Interviewer: The target is a BetR domain-containing protein from Nocardia puris, possibly just one domain of it: MIMDPIDRSTADAVLLAIRQAGQTQKAVRVAVGIPPTTWRNRVRGIRSFRAHELVRIARHLHIPPGRFLDDLVESVR

The starting nanobody, numbered sequentially, is: EVQLQASGGGLVQAGGSLRLSCAASRSISEFNFMGWYRQAPGKQRELVASITFFERTKYPDSVKGRFAISRDNAENTVYLQMNSLKPEDTAVYYCNTRDSGGREFWGQGTQVTVSS

A model of the two together, with the target as the first chain:
């Protein structure tokens, strides 16, 4: 399976956001309702995070809902 | 209003190293992008390193492997580590930031001079 570098980069951003919030991956995936297998594929960069998944993660972590997208836009400039 | 103060420039021998600092008057967590640009006399300003809020970094080929950008939220500072410096790196180095609304802010430059 070929991993998209953008998907890997986004996964790294999500993992960093979780660490900065002082939470665990389990706490976040449970809070936003993402099943364990789905979560693993997202954070390993095998499948892209969906837009609504990123919004829910951002809301749970108390960061602006658009922050992941804004960060990606800046990264591909 | 955001004020950026770039520092750490100076004269260094070829092959040497310098570390530039860009201190912000507000929390750097407010910015989606922070970057270092350079401009030599008679040349266009060029990006040499950038870092996003979630620490995605970018470098042009001319400096890749030699320059490293980092950020420190606690110090409200972005750093540029410059290694294996060449005379071609001689320039005024500027830092800039961009907020969520797309507004850009620029610091005053710091001179880097690399002698042979």
């Amino acid at each position: 399976m070929i991993m998209d570098p953008i998907d890997r980069s986004t996964a790294d951003a999500v993992l960093l956001a979780i660490r900065q919030a002082g939470q665990t991956q389990k706490a976040v995936r449970v809070a936003v309702g993402i099943p364990p297998t789905t979560w693993r594929n997202r954070v390993r960069g095998i499948r892209s995070f969906r837009a609504h998944e990123l919004v829910r993660i951002a809301r749970h972590l108390h960061i602006p809902p658009g922050r992941f997208l804004d960060d990606l836009v800046e990264s591909v400039r | 209003e955001v004020q950026l103060q770039a520092s750490g420039g100076g004269l260094v021998q070829a092959g040497g190293s310098l570390r530039l600092s860009c201190a912000a008057s507000r929390s750097i967590s407010e910015f989606n992008f922070m970057g270092w640009y350079r401009q030599a006399p008679g040349k266009q300003r060029e990006l040499v390193a950038s870092i996003t809020f979630f620490e995605r970094t970018k470098y042009p080929d001319s400096v890749k492997g030699r320059f490293a950008i980092s950020r420190d939220n606690a110090e409200n500072t972005v750093y540029l580590q410059m290694n294996s410096l060449k005379p071609e790196d001689t320039a005024v180095y500027y830092c800039n930031t961009r907020d969520s609304g797309g507004r850009e802010f620029w610091g005053q430059g710091t001179q880097v001079t690399v002698s042979s």

Designer: All structures and effects here are computed rather than measured, with each outcome resting on how a modelled interface scores.

Interviewer: Is this binder improved by F53W?

Designer: It appears not; predicted binding is about the same. In the binder's CDR2, Phe53 rests against the target's Arg67 and makes a backbone hydrogen bond to its Asp71. The larger tryptophan keeps Arg67 and reaches the target's Ile63, but loses that bond. Gains and losses may cancel, and the starting design remains the current lead.

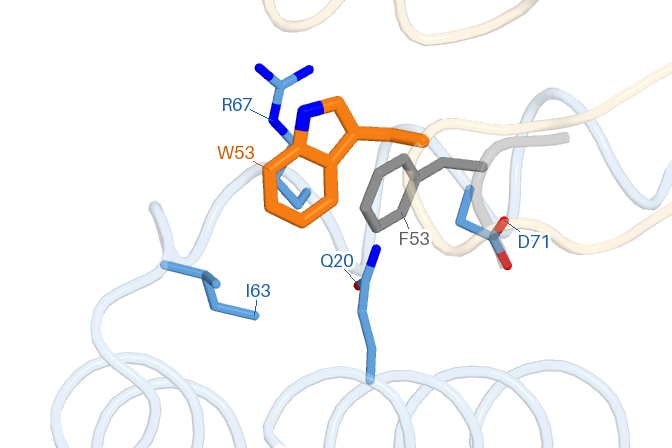
F53W near the target's Ile63, Arg67 and Asp71, with the old side chain gray, the new one orange and target residues blue. Throughout, dashed lines are the polar contacts of just the one model drawn; a bond that most other predictions lack is treated as absent in the text.

Interviewer: Suppose R56Q were present. Would this become a poorer binder?

Designer: Yes, a far poorer one in the prediction. The binder's Arg56, also in CDR2, forms a salt bridge with the target's Asp71 and hydrogen bonds to its Ser9 and Ser75. Glutamine is polar but shorter and uncharged, so it cannot replace the salt bridge. The model finds no reliable placement for this design.

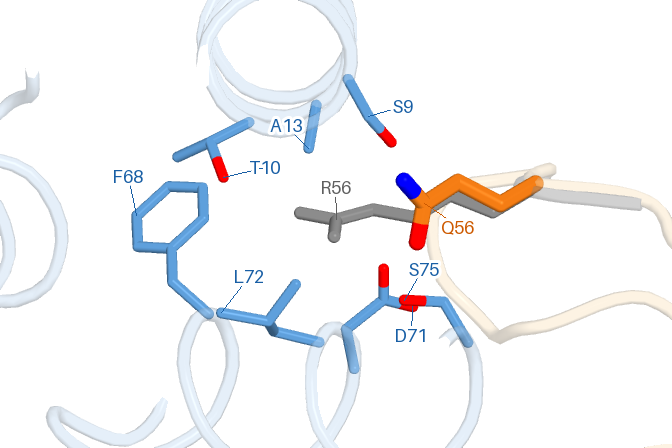
R56Q laid onto the earlier pose, near the target's Ser9, Asp71 and Ser75.

Interviewer: Where does R56M stand relative to the current lead?

Designer: Far behind in predicted binding, again without a trustworthy pose. Methionine resembles arginine's long, greasy stem, which lies against the target's Leu72, but lacks the charged, hydrogen-bonding tip. That suggests the stem alone is insufficient.

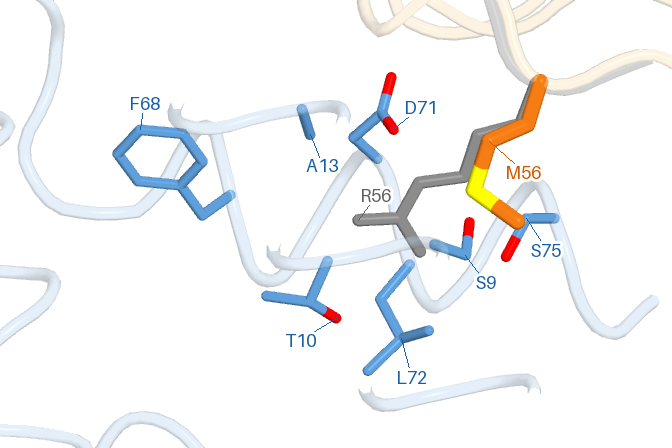
R56M overlaid on the earlier pose, beside the target's Asp71, Leu72 and Ser75.

Interviewer: Does E55F improve the binder?

Designer: Apparently not; modelled binding hardly moves. Glu55 in the binder's CDR2 touches the target's Leu16, whereas phenylalanine leans on its Gln20. Exchanging an acid for an aromatic ring makes so little difference that the glutamate's charge probably contributes little. The change is not kept.

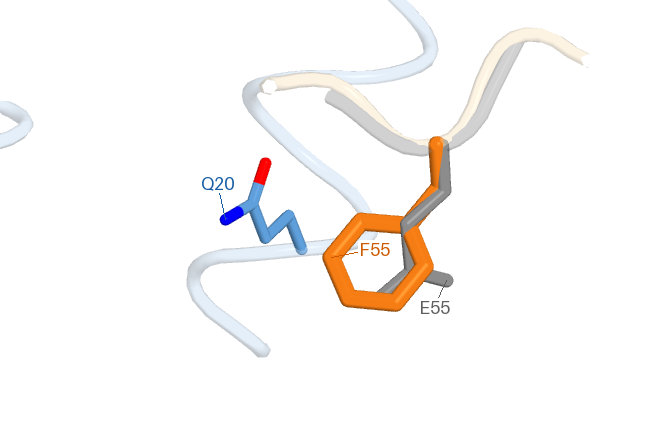
E55F beside the target's Gln20, with the old binder laid onto the new pose.

Interviewer: Would S100R make it a poorer binder?

Designer: No, the prediction is a better one. Ser100 in the binder's CDR3 only grazes the target's Asp70. Arginine forms a salt bridge with that acid and lies along the target's Arg67, apparently gaining enough to outweigh the nearby like charge. The binder's Arg56 also picks up a salt bridge to the target's Asp12. This design becomes the current lead.

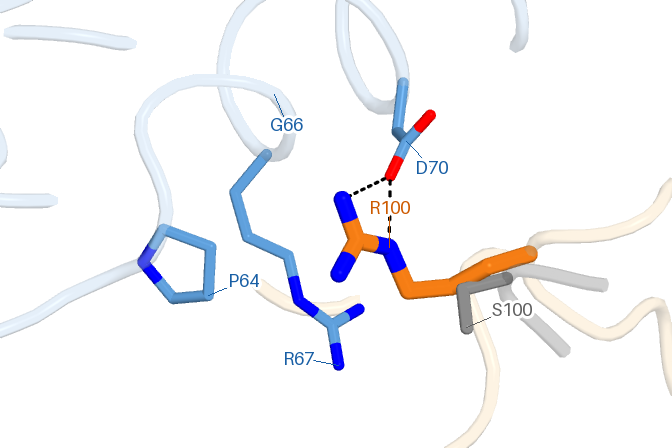
S100R beside the target's Arg67 and Asp70.

Interviewer: How does S29T/N32Y/F53H compare with that lead?

Designer: It is predicted to fall far behind, with no dependable pose. In the lead, the binder's Ser29 backbone and Asn32, both in CDR1, hydrogen bond to the target's Arg67, and Phe53 sits against it too. Disturbing these neighbours together may spoil the fit around that arginine, but no single change can be blamed.

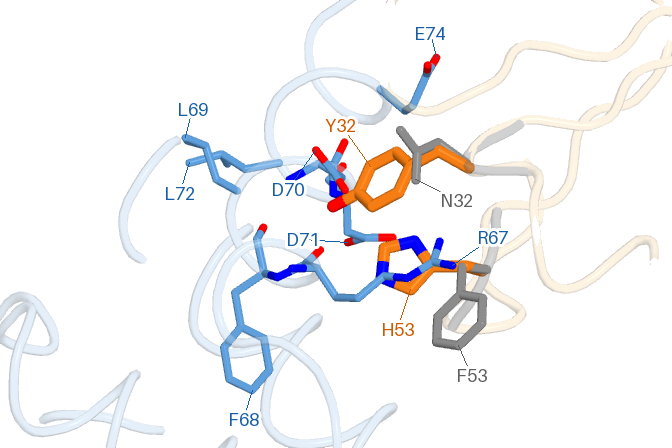
N32Y and F53H laid onto the earlier pose, near the target's Arg67, Asp70 and Glu74.

Interviewer: Is the lead improved by F54L?

Designer: It appears not; computed binding stays about level. The binder's Phe54, in CDR2, nestles among the target's Ala17, Ile63, Arg67, Phe68 and Asp71. Leucine gives up Ile63 and Arg67 but adds Ala13. This largely hydrophobic patch seems not to require an aromatic ring. The lead keeps phenylalanine.

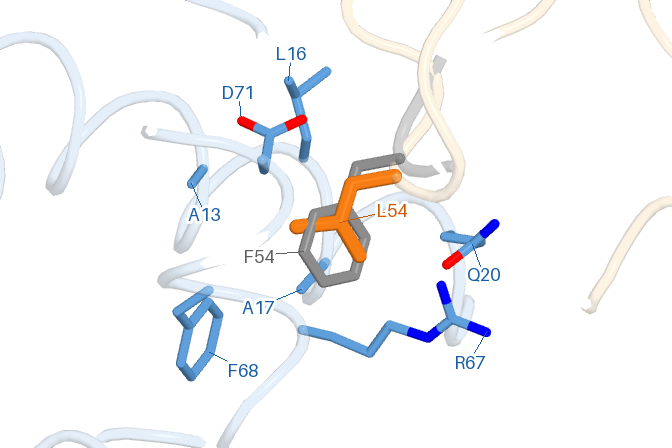
F54L among the target's Ala13, Ala17, Phe68 and Asp71.

Interviewer: Suppose the lead carried F31Q/F53W/F54L. Would it bind less well?

Designer: No, it is expected to bind better, and it becomes the current lead. The binder's position 31, in CDR1, only brushes the target's Arg67 with either residue. Trp53 adds contact with the target's Ile63, which Leu54 vacates, so the two may complement each other. The binder's Glu30 also gains a salt bridge and a backbone hydrogen bond to Arg67, while its Ser29 and Asn32 lose their bonds there. F53W and F54L were each neutral in earlier designs and F31Q is untested alone, so the credit belongs to the combination.

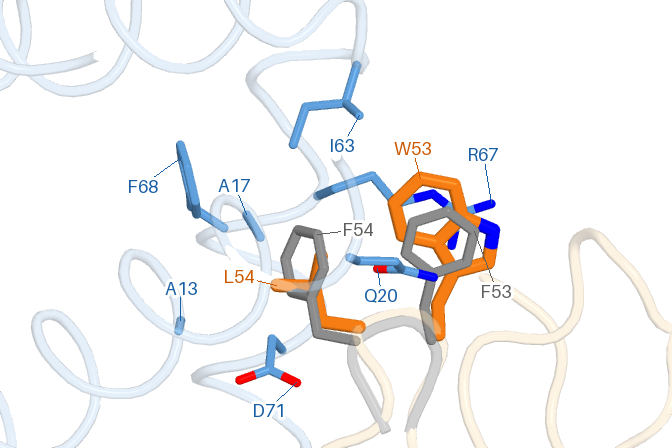
F54L and F53W near the target's Ala13, Ala17, Ile63 and Arg67.

Interviewer: Where does E55D stand against this lead?

Designer: Ahead, in predicted binding. The binder's Glu55 now only skims the target's Leu16 and Gln20, while aspartate hydrogen bonds to Gln20. The charge is unchanged, so the shorter side chain probably just places its carboxylate better. E55D is carried forward into the current lead.

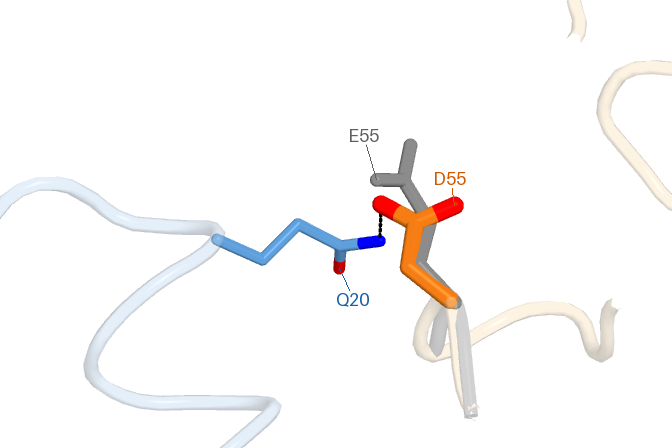
E55D next to the target's Gln20.

Interviewer: Does L54V/K58D/R98G improve it?

Designer: It appears not; predicted binding worsens greatly, and the model cannot settle on a pose. Valine shortens the binder's hydrophobic side chain at 54. Aspartate reverses the charge of its Lys58, which hydrogen bonds to the backbone of the target's Ser75. Glycine removes the salt bridge from Arg98 in CDR3 to the target's Glu74. Any of these could hurt.

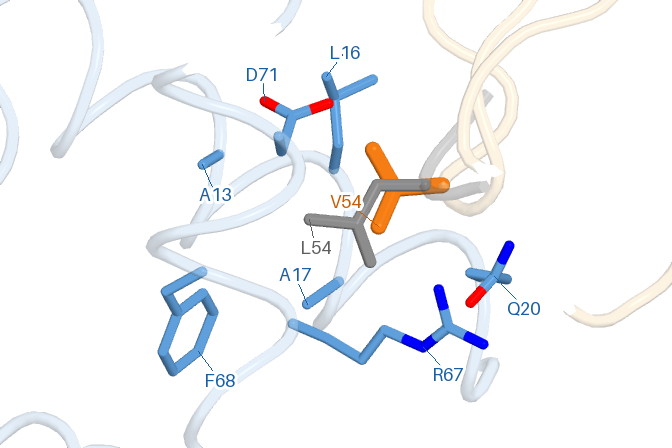
L54V laid onto the earlier pose, near the target's Ala13, Ala17 and Asp71.

Interviewer: With N32P/F33V/L54I, would it be a poorer binder?

Designer: Yes, a much poorer one as modelled, and the pose shifts. The binder's Asn32 hydrogen bonds to the target's Arg67 again in the lead, and touches its Asp70 and Glu74; proline keeps only Asp70. Val33 still meets Glu74, as Phe33 does, while Ile54 leaves the target's Ala17 and meets its Asp12 and Leu16. The binder's Trp53 also loses its contacts with the target's Gln20 and Ile63. The individual effects cannot be separated here.

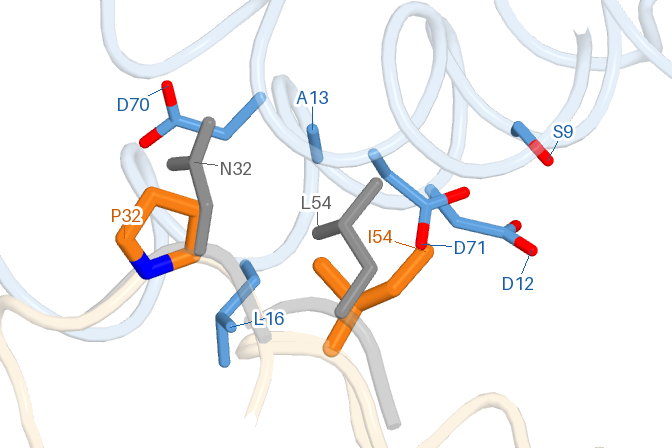
L54I and N32P near the target's Asp12, Leu16 and Asp70, with the old binder laid onto the new pose.

Interviewer: Where does F33R stand?

Designer: Far behind the lead in the prediction. The binder's Phe33, in CDR1, rests on the target's Glu74. Arginine might seem a natural partner for that acid, yet it touches it without forming a salt bridge, and the binder's Glu30 loses its bonds to the target's Arg67. The ring may help support CDR1, though the local contacts don't explain so large a drop.

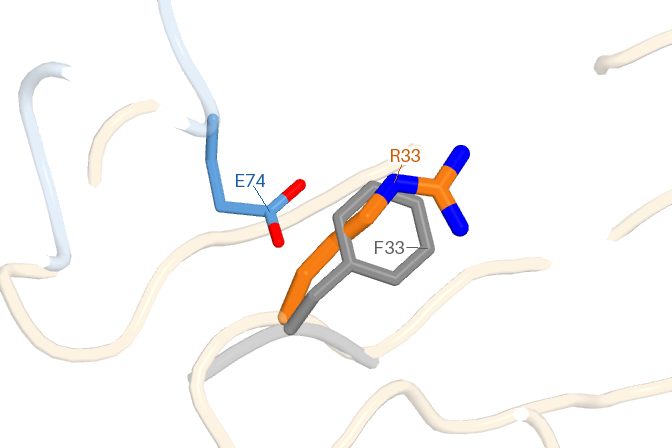
F33R beside the target's Glu74.

Interviewer: Is the binder improved by L54I alone?

Designer: It appears not; computed binding is far worse. Leucine touches the target's Ala13, Ala17 and Asp71, and isoleucine trades Ala13 for Leu16. The link from the binder's Glu30 to the target's Arg67 disappears again. The two side chains are the same size, so shape is the likely issue: isoleucine branches right beside the backbone, which leucine and phenylalanine do not.

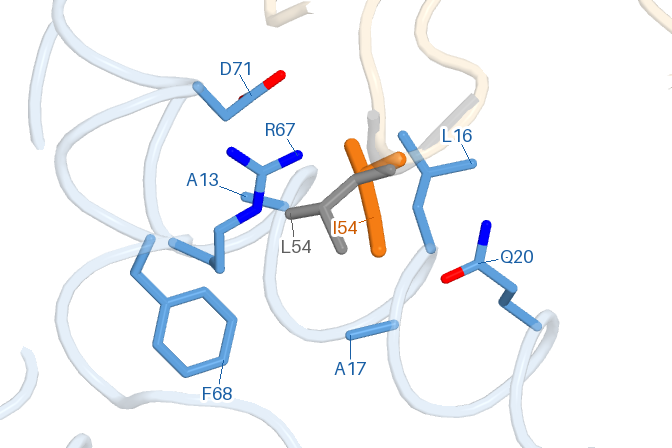
L54I among the target's Ala13, Leu16, Ala17 and Asp71.

Interviewer: Suppose E30S/W53F/R100S were present. Would binding be poorer?

Designer: Yes, it is predicted to be poorer. The binder's Ser30 loses glutamate's bonds to the target's Arg67, Phe53 no longer reaches its Ile63, and Ser100 gives up the salt bridge to its Asp70. The binder's Ser29 regains a backbone hydrogen bond to Arg67, apparently too little to compensate. The loss fits the earlier benefit of Arg100, but may be shared among the changes.

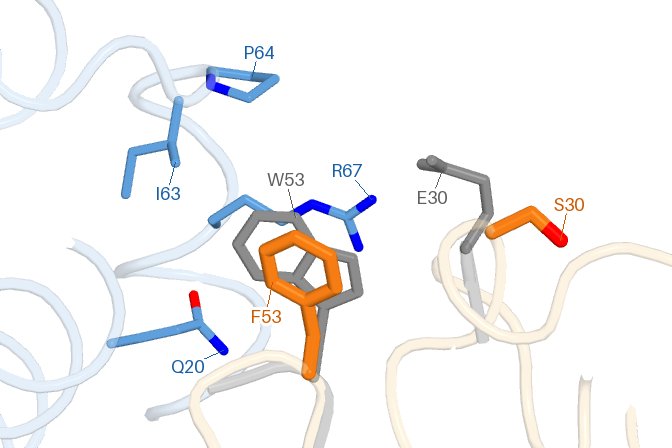
W53F and E30S near the target's Gln20, Ile63 and Arg67.

Interviewer: How does R56Y compare with the current lead?

Designer: It trails far behind in the model, with no credible pose. The binder's Arg56 now bridges the target's Asp12 and Asp71 and hydrogen bonds to the backbone of its Ser9. Tyrosine offers bulk and a hydroxyl but no positive charge. Together with glutamine and methionine, it suggests that this acidic spot needs arginine's charge and reach.

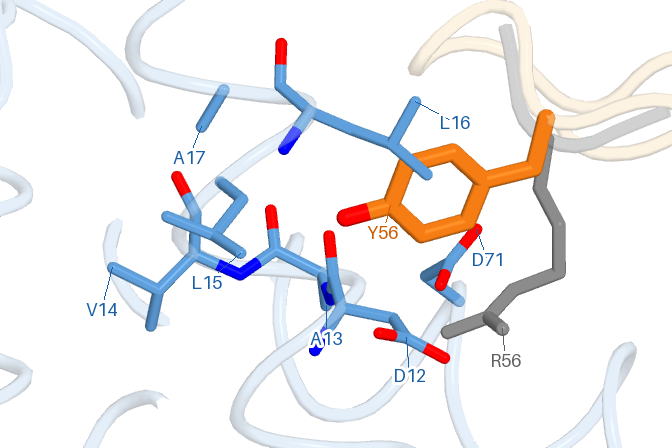
R56Y overlaid on the earlier pose, near the target's Asp12, Leu16 and Asp71.

Interviewer: Does L54V by itself improve the binder?

Designer: Apparently not; predicted binding drops sharply. Like isoleucine, valine swaps the target's Ala13 for Leu16, and the binder's Glu30 lets go of the target's Arg67. Valine also branches next to the backbone, which strengthens the inference about shape. This change alone could account for the poor showing of L54V/K58D/R98G, so that design says little about the binder's Lys58 and Arg98.

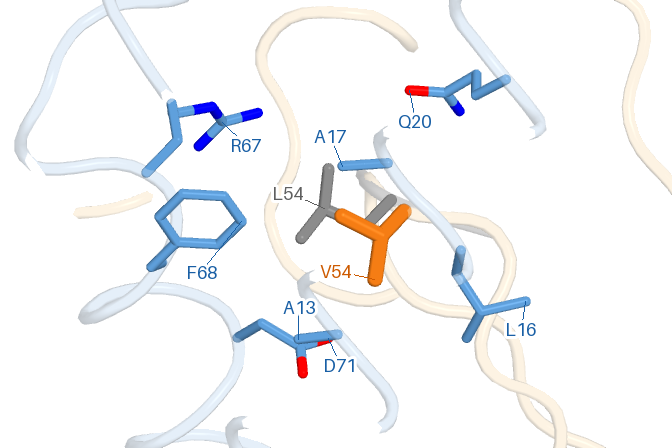
L54V among the target's Ala13, Leu16, Ala17 and Asp71.

Interviewer: Would R100P make it a poorer binder?

Designer: Yes, far poorer in the prediction. Proline makes only glancing contact with the target's Asp70, losing the salt bridge and the contact with its Arg67. The binder's Glu30 and Arg56 also lose their salt bridges to Arg67 and Asp12, respectively. Serine is milder at this position, so proline's rigid backbone may additionally distort CDR3.

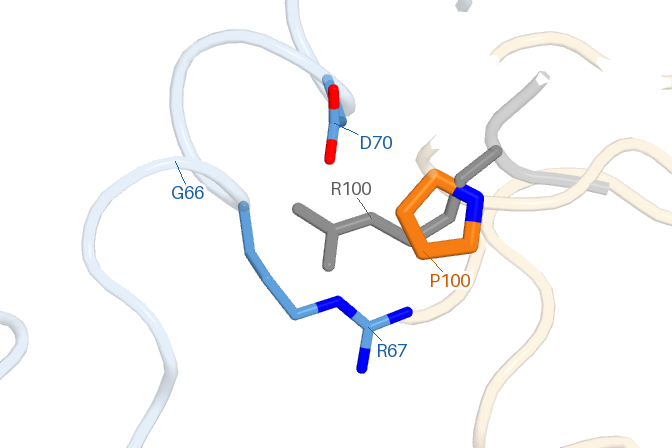
R100P near the target's Arg67 and Asp70.

Interviewer: Which design is best overall?

Designer: The one carrying F31Q/F53W/F54L/E55D/S100R. It has a confidently modelled interface and is predicted to bind far better than the start. Its sequence is: EVQLQASGGGLVQAGGSLRLSCAASRSISEQNFMGWYRQAPGKQRELVASITWLDRTKYPDSVKGRFAISRDNAENTVYLQMNSLKPEDTAVYYCNTRDRGGREFWGQGTQVTVSS

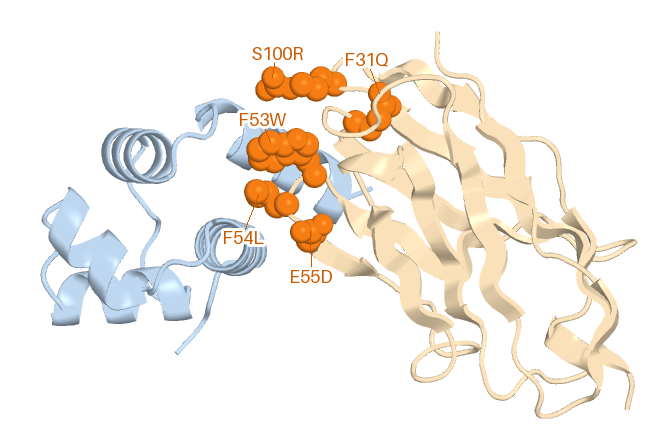
The whole final complex, with the target pale blue, the binder pale orange and side chains that differ from the start as orange spheres.

Interviewer: What does this target want from a binder?

Designer: The predictions favor arginines facing its acidic helical surface: the binder's Arg56 at the target's Asp12 and Asp71, and Arg100 at its Asp70. The binder's Arg98 pairs with the target's Glu74, though it is never tested alone.

They also favor leucine or phenylalanine at binder position 54, against the target's Ala17 and Asp71, with leucine accompanied by Trp53 reaching the target's Ile63. A short acid at binder position 55 suits the target's Gln20, and Phe33 is worth keeping against its Glu74. The binder's Glu30 and Asn32 hold the target's Arg67, and losing the Glu30 link repeatedly accompanies weaker predicted binding, though it may be a symptom rather than the cause.

In the binder, the predictions argue against uncharged replacements at 56, isoleucine or valine at 54, proline at 100 and arginine at 33, even with an acid next door.